The starting design is a mostly helical, 66-residue minibinder modelled against a DUF192 domain-containing protein from Verrucomicrobiota. Every structure and binding effect described here is computed, not measured.

The target: MKHTPIPRLGQALGLTALLLAAGCEKEKPAMPPSAPSANPPANTENSQAQPRLKTLKLYLGAAELTVEIADDDHERQAGMMHRTTMPENEGMLFVFPYPHQTGFWMKNTTVPLSIAYIDPASRVIEIHDMHPGNTKPVESRSARVQYALEVNQGWFTKNGIMPGAVLATDRGSLAVSVRGH

The starting design: MEPDMDAQQFAAWFREHGVEAVDRFSREELIRLARRLERAFLRSRNYPIIALEAYERARRLIEERA

The two are predicted to dock like this:
């Protein structure tokens, strides 16, 4: 006896479409969380110059310089903020935990600086001047910035340093000398 | 002042969720987020570019929804 009930059920397609429409109610993303409030926290505004950091001697071209190493979050955040001088042939080397694209800016920074963006192989890939009155960040074009070196503005030009130059230490590369942070 | 995320932590959040996540926030939420990002930037000599992109997107939406 009959029955040819063929429901032509393209229900898989129709239900999939309905399910997609119903399943498209997106969960509202939460706002980025605030850090938990702790004891009156260490001042996160960086309102004073940071203390002198540990140093390392670098070689770049025929020049030598002594750099302070900024290799944790607080040291990198503070940088040269509120410092009033940088001695000639000194600088600050910023050590990042991974290669990335970054920007530096001159907020609270009155020493005229130049910055080199440096890849994981200790090679200078970009050099930029940074002017104390400029609040726009000086952005790297590269996403491979592992280190940044700040020196007095004009130091790279004075010493003939151009992109492609390789930094060295007494132990070889930057990675050998500062790895482990 | 109360502690908040720093620029690296904001960047990690936006790397995970995309900068377009800000499109779904209300204007009031966007204003609060922009202020938090500004404070994080003011504390730091450097920040990942994705955090700056998220800030600029939020500011544009605040103006559009004025």
């Amino acid at each position: 006896m009959k029955h040819t009930p063929i429901p032509r059920l393209g229900q898989a397609l129709g239900l999939t479409a309905l399910l997609l429409a119903a399943g498209c109610e997106k969960e509202k993303p939460a706002m980025p969380p605030s850090a938990p409030s702790a004891n009156p926290p260490a001042n996160t505004e960086n309102s004073q110059a940071q203390p002198r950091l540990k140093t390392l001697k670098l070689y770049l071209g025929a020049a030598e310089l002594t750099v302070e190493i900024a290799d944790d979050d607080h040291e990198r955040q503070a940088g040269m903020m509120h410092r009033t001088t940088m001695p000639e042939n000194e600088g600050m080397l910023f050590v990042f935990p991974y290669p990335h694209q970054t920007g530096f800016w001159m907020k609270n920074t009155t020493v005229p600086l130049s910055i080199a963006y440096i890849d994981p192989a200790s090679r200078v890939i970009e050099i930029h001047d940074m002017h104390p009155g400029n609040t726009k960040p000086v952005e790297s074009r590269s996403a491979r910035v592992q280190y940044a070196l700040e020196v007095n503005q004009g130091w790279f030009t004075k010493n003939g340093i151009m992109p492609g130059a390789v930094l060295a230490t007494d132990r070889g590369s930057l990675a050998v000398s500062v790895r482990g942070h | 002042m109360e502690p908040d995320m720093d620029a690296q932590q904001f960047a990690a959040w936006f790397r995970e969720h995309g900068v377009e996540a800000v499109d779904r926030f209300s204007r009031e939420e966007l204003i609060r987020l922009a202020r938090r990002l500004e404070r994080a930037f003011l504390r730091s000599r450097n920040y990942p570019i994705i955090a700056l992109e998220a800030y600029e997107r939020a500011r544009r939406l605040i103006e559009e929804r004025a």

Binder residues 44 to 49 run alongside the target's 101 to 105 segment, pairing backbone to backbone. The binder's helices gather around a proline-rich target loop centred on Pro32, while its N-terminal region meets target Asp73, Gln77 and Tyr98. Each round makes replacements in the template, the best design so far.

Round 1 tries Arg45Gln. This binder loop arginine forms a salt bridge with target Glu150, hydrogen-bonds to Thr109 and lies against Met81. Computed binding holds steady, and the template stays. Glutamine keeps the backbone bonds to target Gln77 and Trp105 and hydrogen-bonds to Glu150 and the Met80 backbone, suggesting that neutral bonds can substitute for the charge pair.

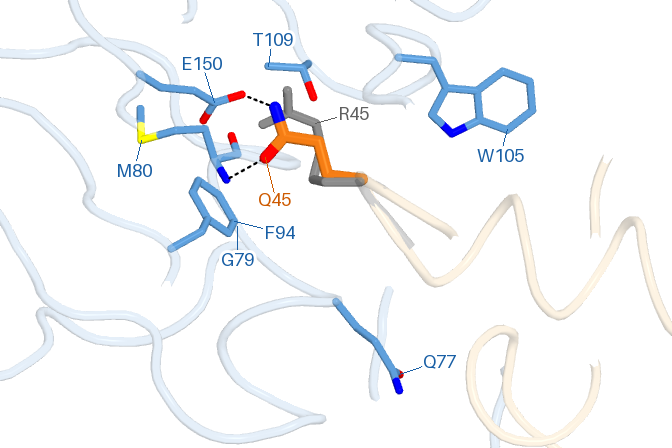
Arg45Gln, with the old side chain gray, the new one orange, and target residues including Met80 and Glu150 blue. Here and below, any dashes link polar atoms that lie close in one sampled model; only those that persist from model to model count as bonds in the text.

Round 2 puts a large ring at the same site beside target Met81 and Glu150, with Arg45Trp. The variant scores below the template. Its placement is uncertain, but a rigid, bulky side chain plausibly suits these polar partners poorly.

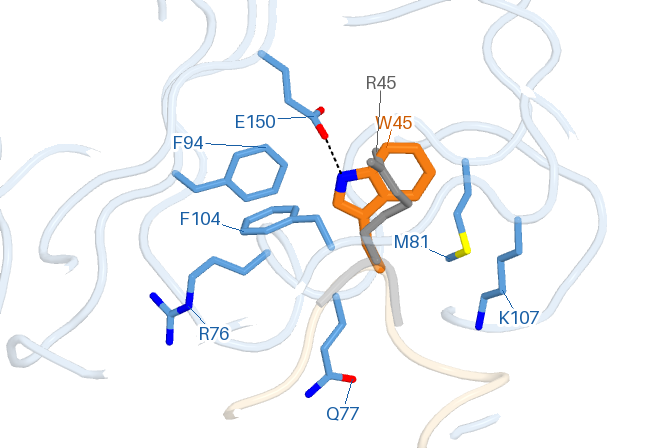
Arg45Trp among target Gln77, Met81 and Glu150.

In round 3, Met5Trp/Phe25Ala changes two binder loop residues: the methionine touches target Pro32 and Pro33, and the phenylalanine spans Pro29 through Pro32. The pair scores level with the template and is set aside. Tryptophan covers the same prolines, while alanine only grazes the loop. Binder Trp13 and Phe14 gain contacts there, which may compensate.

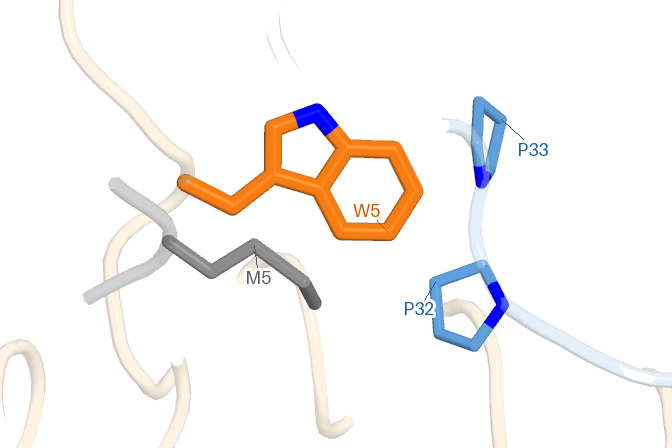
Met5Trp beside target Pro32 and Pro33.

Round 4 tests Arg45Lys, keeping the positive charge that faces target Glu150. Computed binding goes down, and no reliable pose emerges. Since neutral glutamine is tolerated, a branched hydrogen-bonding tip, which lysine lacks, may matter more than charge.

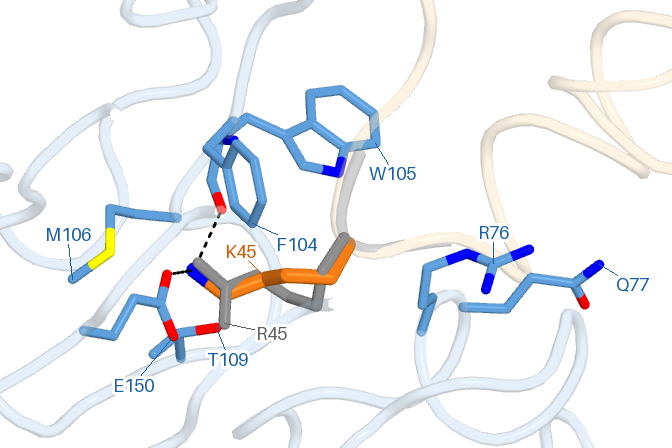
Arg45Lys near target Trp105, Thr109 and Glu150.

Arg36Asn, in round 5, shortens a side chain on the binder's third helix that hydrogen-bonds to the backbone of target Pro32 and Pro33. Predicted binding is about the same, so the template stands. The binder shifts and sheds some loop packing, but asparagine bonds to the target Ser34 backbone, perhaps an adequate alternative.

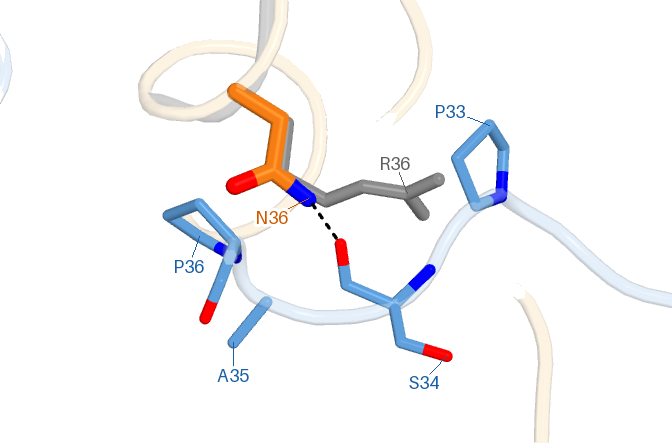
Arg36Asn near target Pro33 and Ser34, with the old binder laid onto the new pose.

Round 6 combines Leu33Met/Arg45Asn. The third-helix leucine rests on target Pro32, and the arginine reaches Glu150. This variant is a poorer predicted binder, with no dependable pose. Asparagine may be too short to bond as glutamine does, though the methionine could also be responsible.

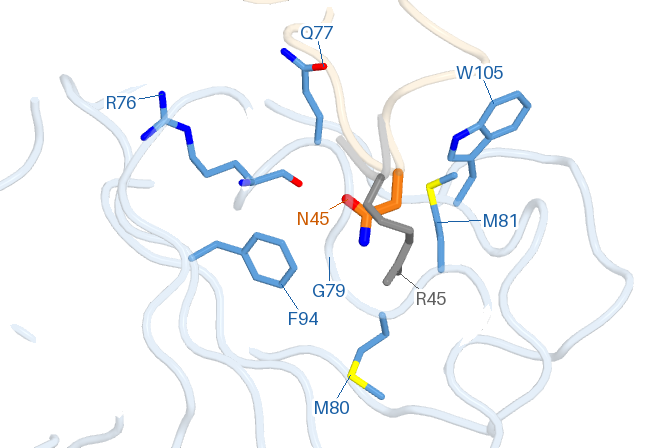
Arg45Asn among target Gln77, Met80 and Trp105.

Round 7 makes Pro3Glu in the binder's N-terminal loop, where proline touches target Ser37. It scores about even and is not kept. The modelled pose is too uncertain for contacts to explain why.

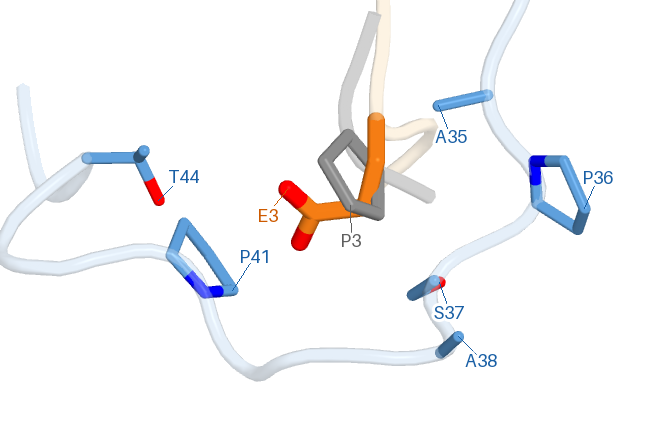
Pro3Glu near target Pro36 and Ser37.

Round 8 turns to the binder's short strand with Tyr47Leu. The tyrosine lies against target Trp105 and Pro137, its backbone bonded to Thr102 and Gly103. The replacement is predicted to stabilize the complex and enters the template. Leucine retains that packing and the Gly103 pairing, while binder Gln8 gains a hydrogen bond to target His100. A smaller hydrophobic group may fit this patch more comfortably.

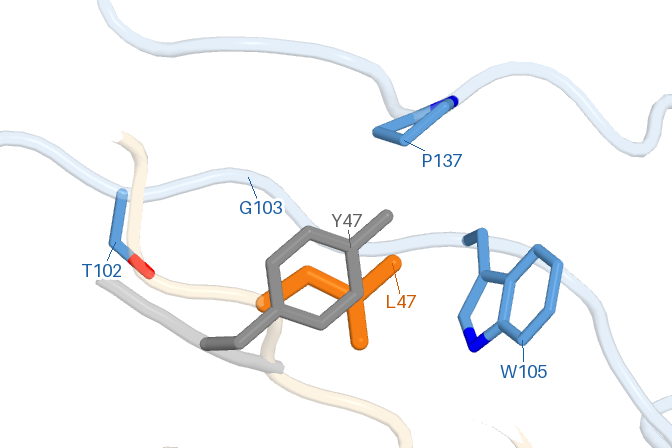
Tyr47Leu beside target Gly103, Trp105 and Pro137.

Arg15Phe, in round 9, replaces a first-helix arginine that leans on target Tyr98. Computed binding hardly moves, and arginine stays. Phenylalanine finds no lasting partner, suggesting that the original contact contributes little.

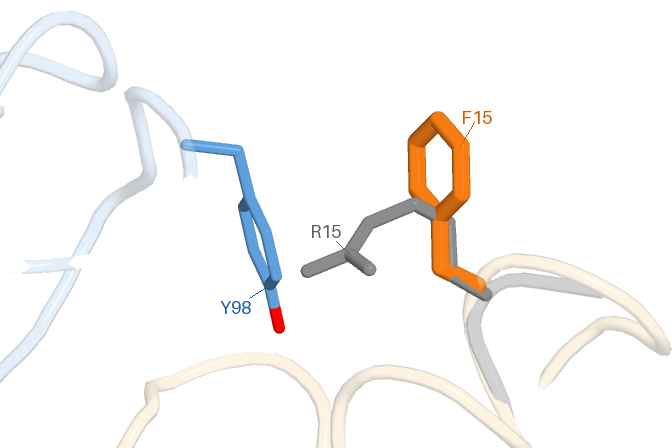
Arg15Phe with target Tyr98.

Round 10 tries Asp4Ile, at a binder loop position that just brushes target Pro33, Ser34 and Ala35. It scores below the template. Isoleucine only skims Ala35, and binder Arg24 loses its contact with target Pro29. These small changes explain little, though an exposed hydrophobic group may be unfavorable.

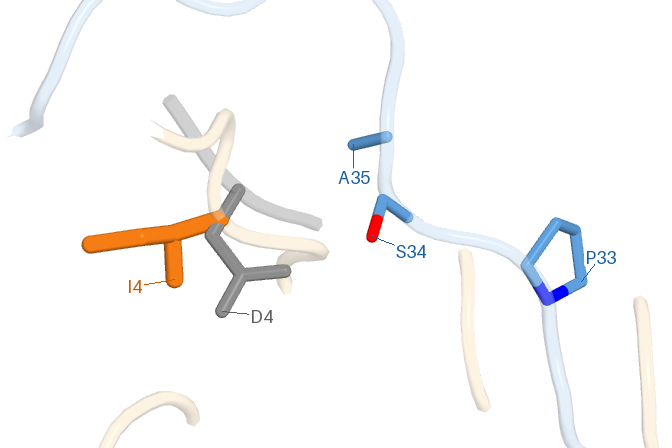
Asp4Ile near target Pro33, Ser34 and Ala35.

Round 11 pairs Phe25Met/Leu47Ile, altering the ring on the target's proline-rich loop and the leucine on target Trp105 and Pro137. Together they are predicted to destabilize the complex. Methionine touches only target Met31, and isoleucine keeps Trp105 but loses Pro137. Branching closer to the backbone may limit isoleucine's reach, but neither replacement is tested alone.

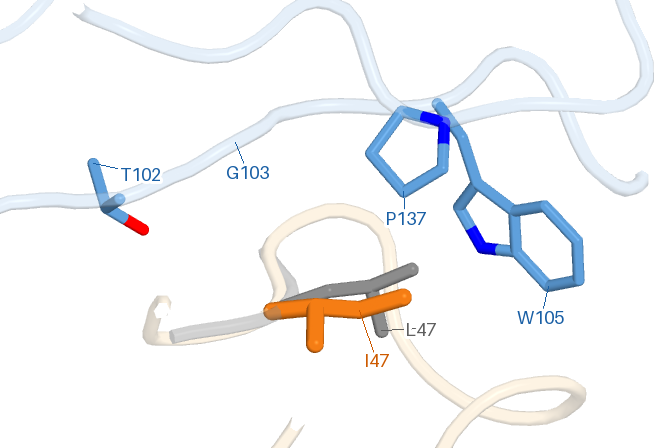
Leu47Ile beside target Trp105 and Pro137.

In round 12, Arg24Lys changes a second-helix residue resting on target Pro29. The result is a comparable predicted binder, leaving the template unchanged. Lysine scarcely reaches the loop, and binder Phe25 also lets go of Pro29, so that proline appears to be a minor contact.

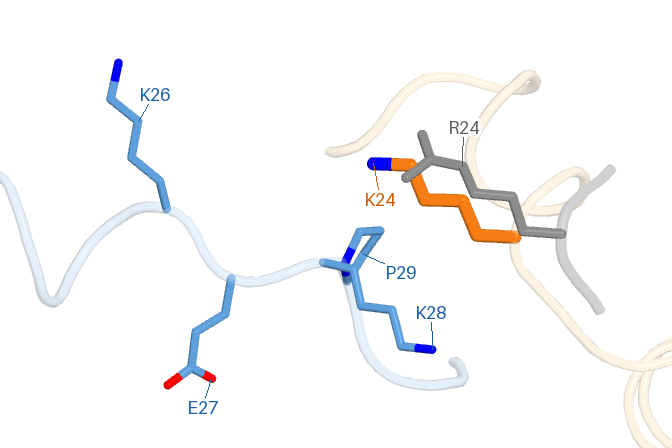
Arg24Lys alongside target Lys26 through Pro29.

Round 13 makes Asp6Thr just before the binder's first helix. The aspartate hydrogen-bonds to target Gln77 and sits close to Asp73. Computed binding goes up sharply, and this becomes the template. Threonine touches both target residues and hydrogen-bonds to Asp73. The likely gain comes from exchanging repulsion between two negative charges for a favorable bond.

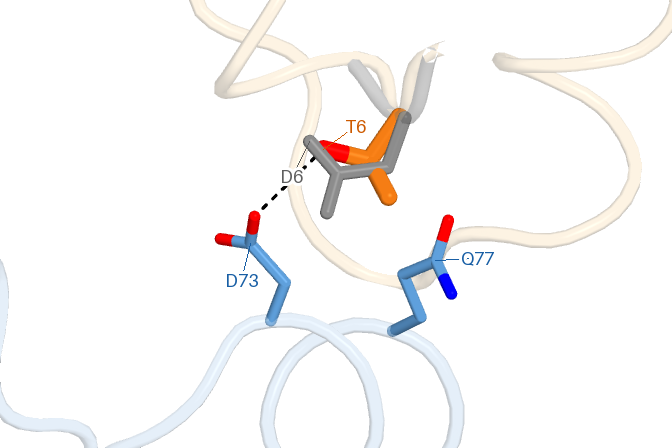
Asp6Thr with target Asp73 and Gln77.

Round 14 tests Asp4Pro/Ser44Leu in two binder loops. The aspartate lightly touches target Pro33 and Ser34, while the serine sits against Gln77 and bonds through its backbone to Trp105. The variant scores far below the template and cannot be placed reliably. Leucine may crowd the approach to the paired strands, or proline may restrict the N-terminal loop; their effects cannot be separated.

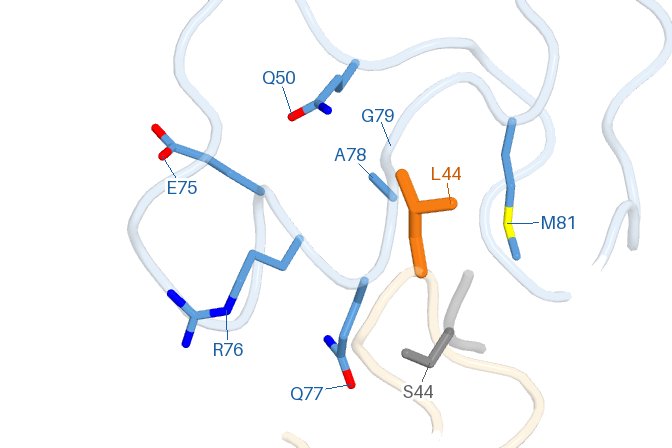
Ser44Leu near target Arg76 and Gln77, with the variant laid onto the earlier design's pose.

Leu42Glu, in round 15, puts an acid where a third-helix leucine meets target Lys107. Predicted binding is essentially unchanged, and leucine remains. Glutamate forms a salt bridge with the lysine, which may only repay the cost of lost packing and of drawing charges out of water.

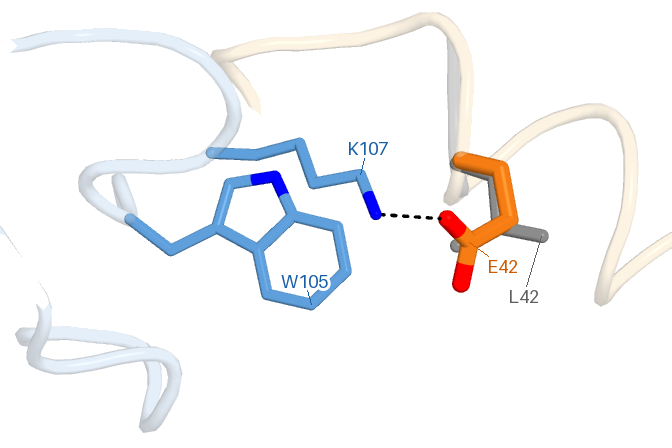
Leu42Glu beside target Trp105 and Lys107.

Round 16 brings Ala7Val/Ala12Asp to the binder's first helix. Ala7 has no consistent partner, and Ala12 only grazes target Tyr98. The variant is a better predicted binder, and both replacements join the template. Valine rests on target Gln77 and bonds to it through the backbone, while aspartate hydrogen-bonds to Tyr98. Either or both may help seat the helix.

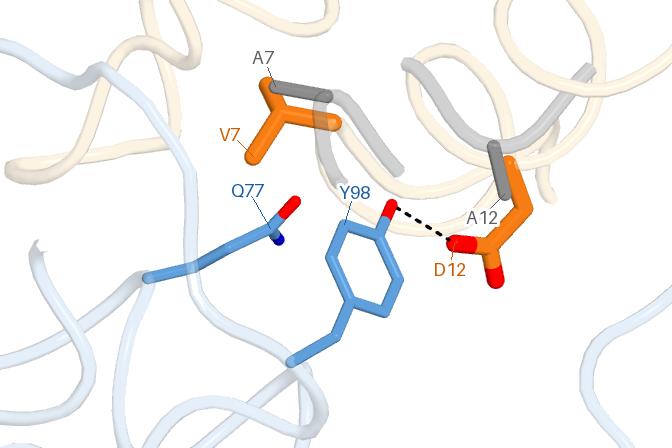
Ala7Val/Ala12Asp with target Gln77 and Tyr98.

Round 17 tries Gln9His/Asp12Leu on the same helix, where glutamine brushes target Asp73 and aspartate bonds to Tyr98. Computed binding goes down. Histidine bonds to Asp73, and leucine lies against Tyr98 with a backbone bond to it, but binder Val7 and Gln8 lose packing against target Gln77 and Asp73. The new contacts may come at their neighbours' expense, with neither replacement clearly to blame.

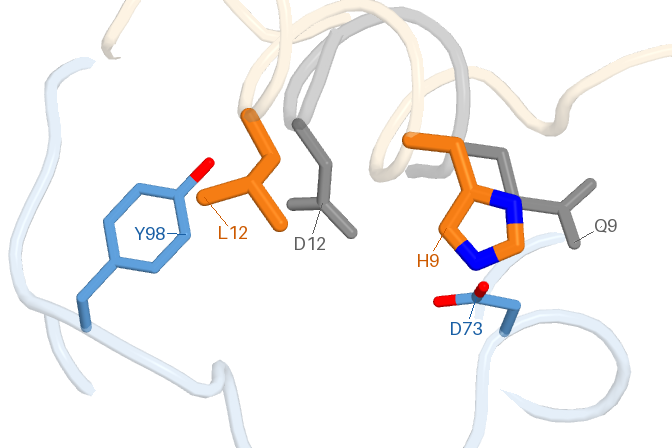
Gln9His/Asp12Leu with target Asp73 and Tyr98.

The best design overall is the template from round 16, which carries Asp6Thr/Ala7Val/Ala12Asp/Tyr47Leu. It scores far above the start, and its interface is predicted with confidence.

Its sequence: MEPDMTVQQFADWFREHGVEAVDRFSREELIRLARRLERAFLRSRNLPIIALEAYERARRLIEERA

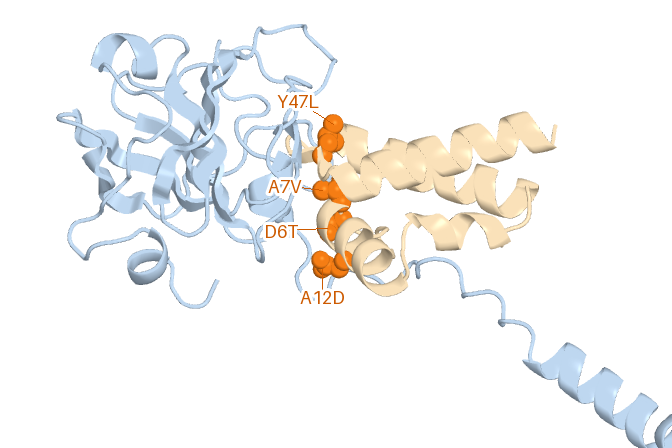
The whole final complex, with the target pale blue, the binder pale orange and side chains that differ from the start as orange spheres.

Against this target, the predictions favor a binder whose residues 44 to 49 pair with the target's 101 to 105 segment. Within that stretch, they favor leucine at 47 against target Trp105 and Pro137, and a long side chain with a branched polar tip, arginine or glutamine, at 45 facing Glu150. Tryptophan and lysine fare worse at 45, and keeping position 44 small seems prudent, though that evidence comes from a double replacement.

Near the binder's N-terminus, the predictions favor a neutral hydrogen-bond donor such as threonine at 6, avoiding an acid beside target Asp73. They also favor valine at 7 together with aspartate at 12, facing target Gln77 and Tyr98, and aspartate over isoleucine at 4. Hydrophobic binder residues at 5, 10, 13, 25 and 33 cover the target's proline-rich loop, where several contacts can be exchanged with little change in computed binding.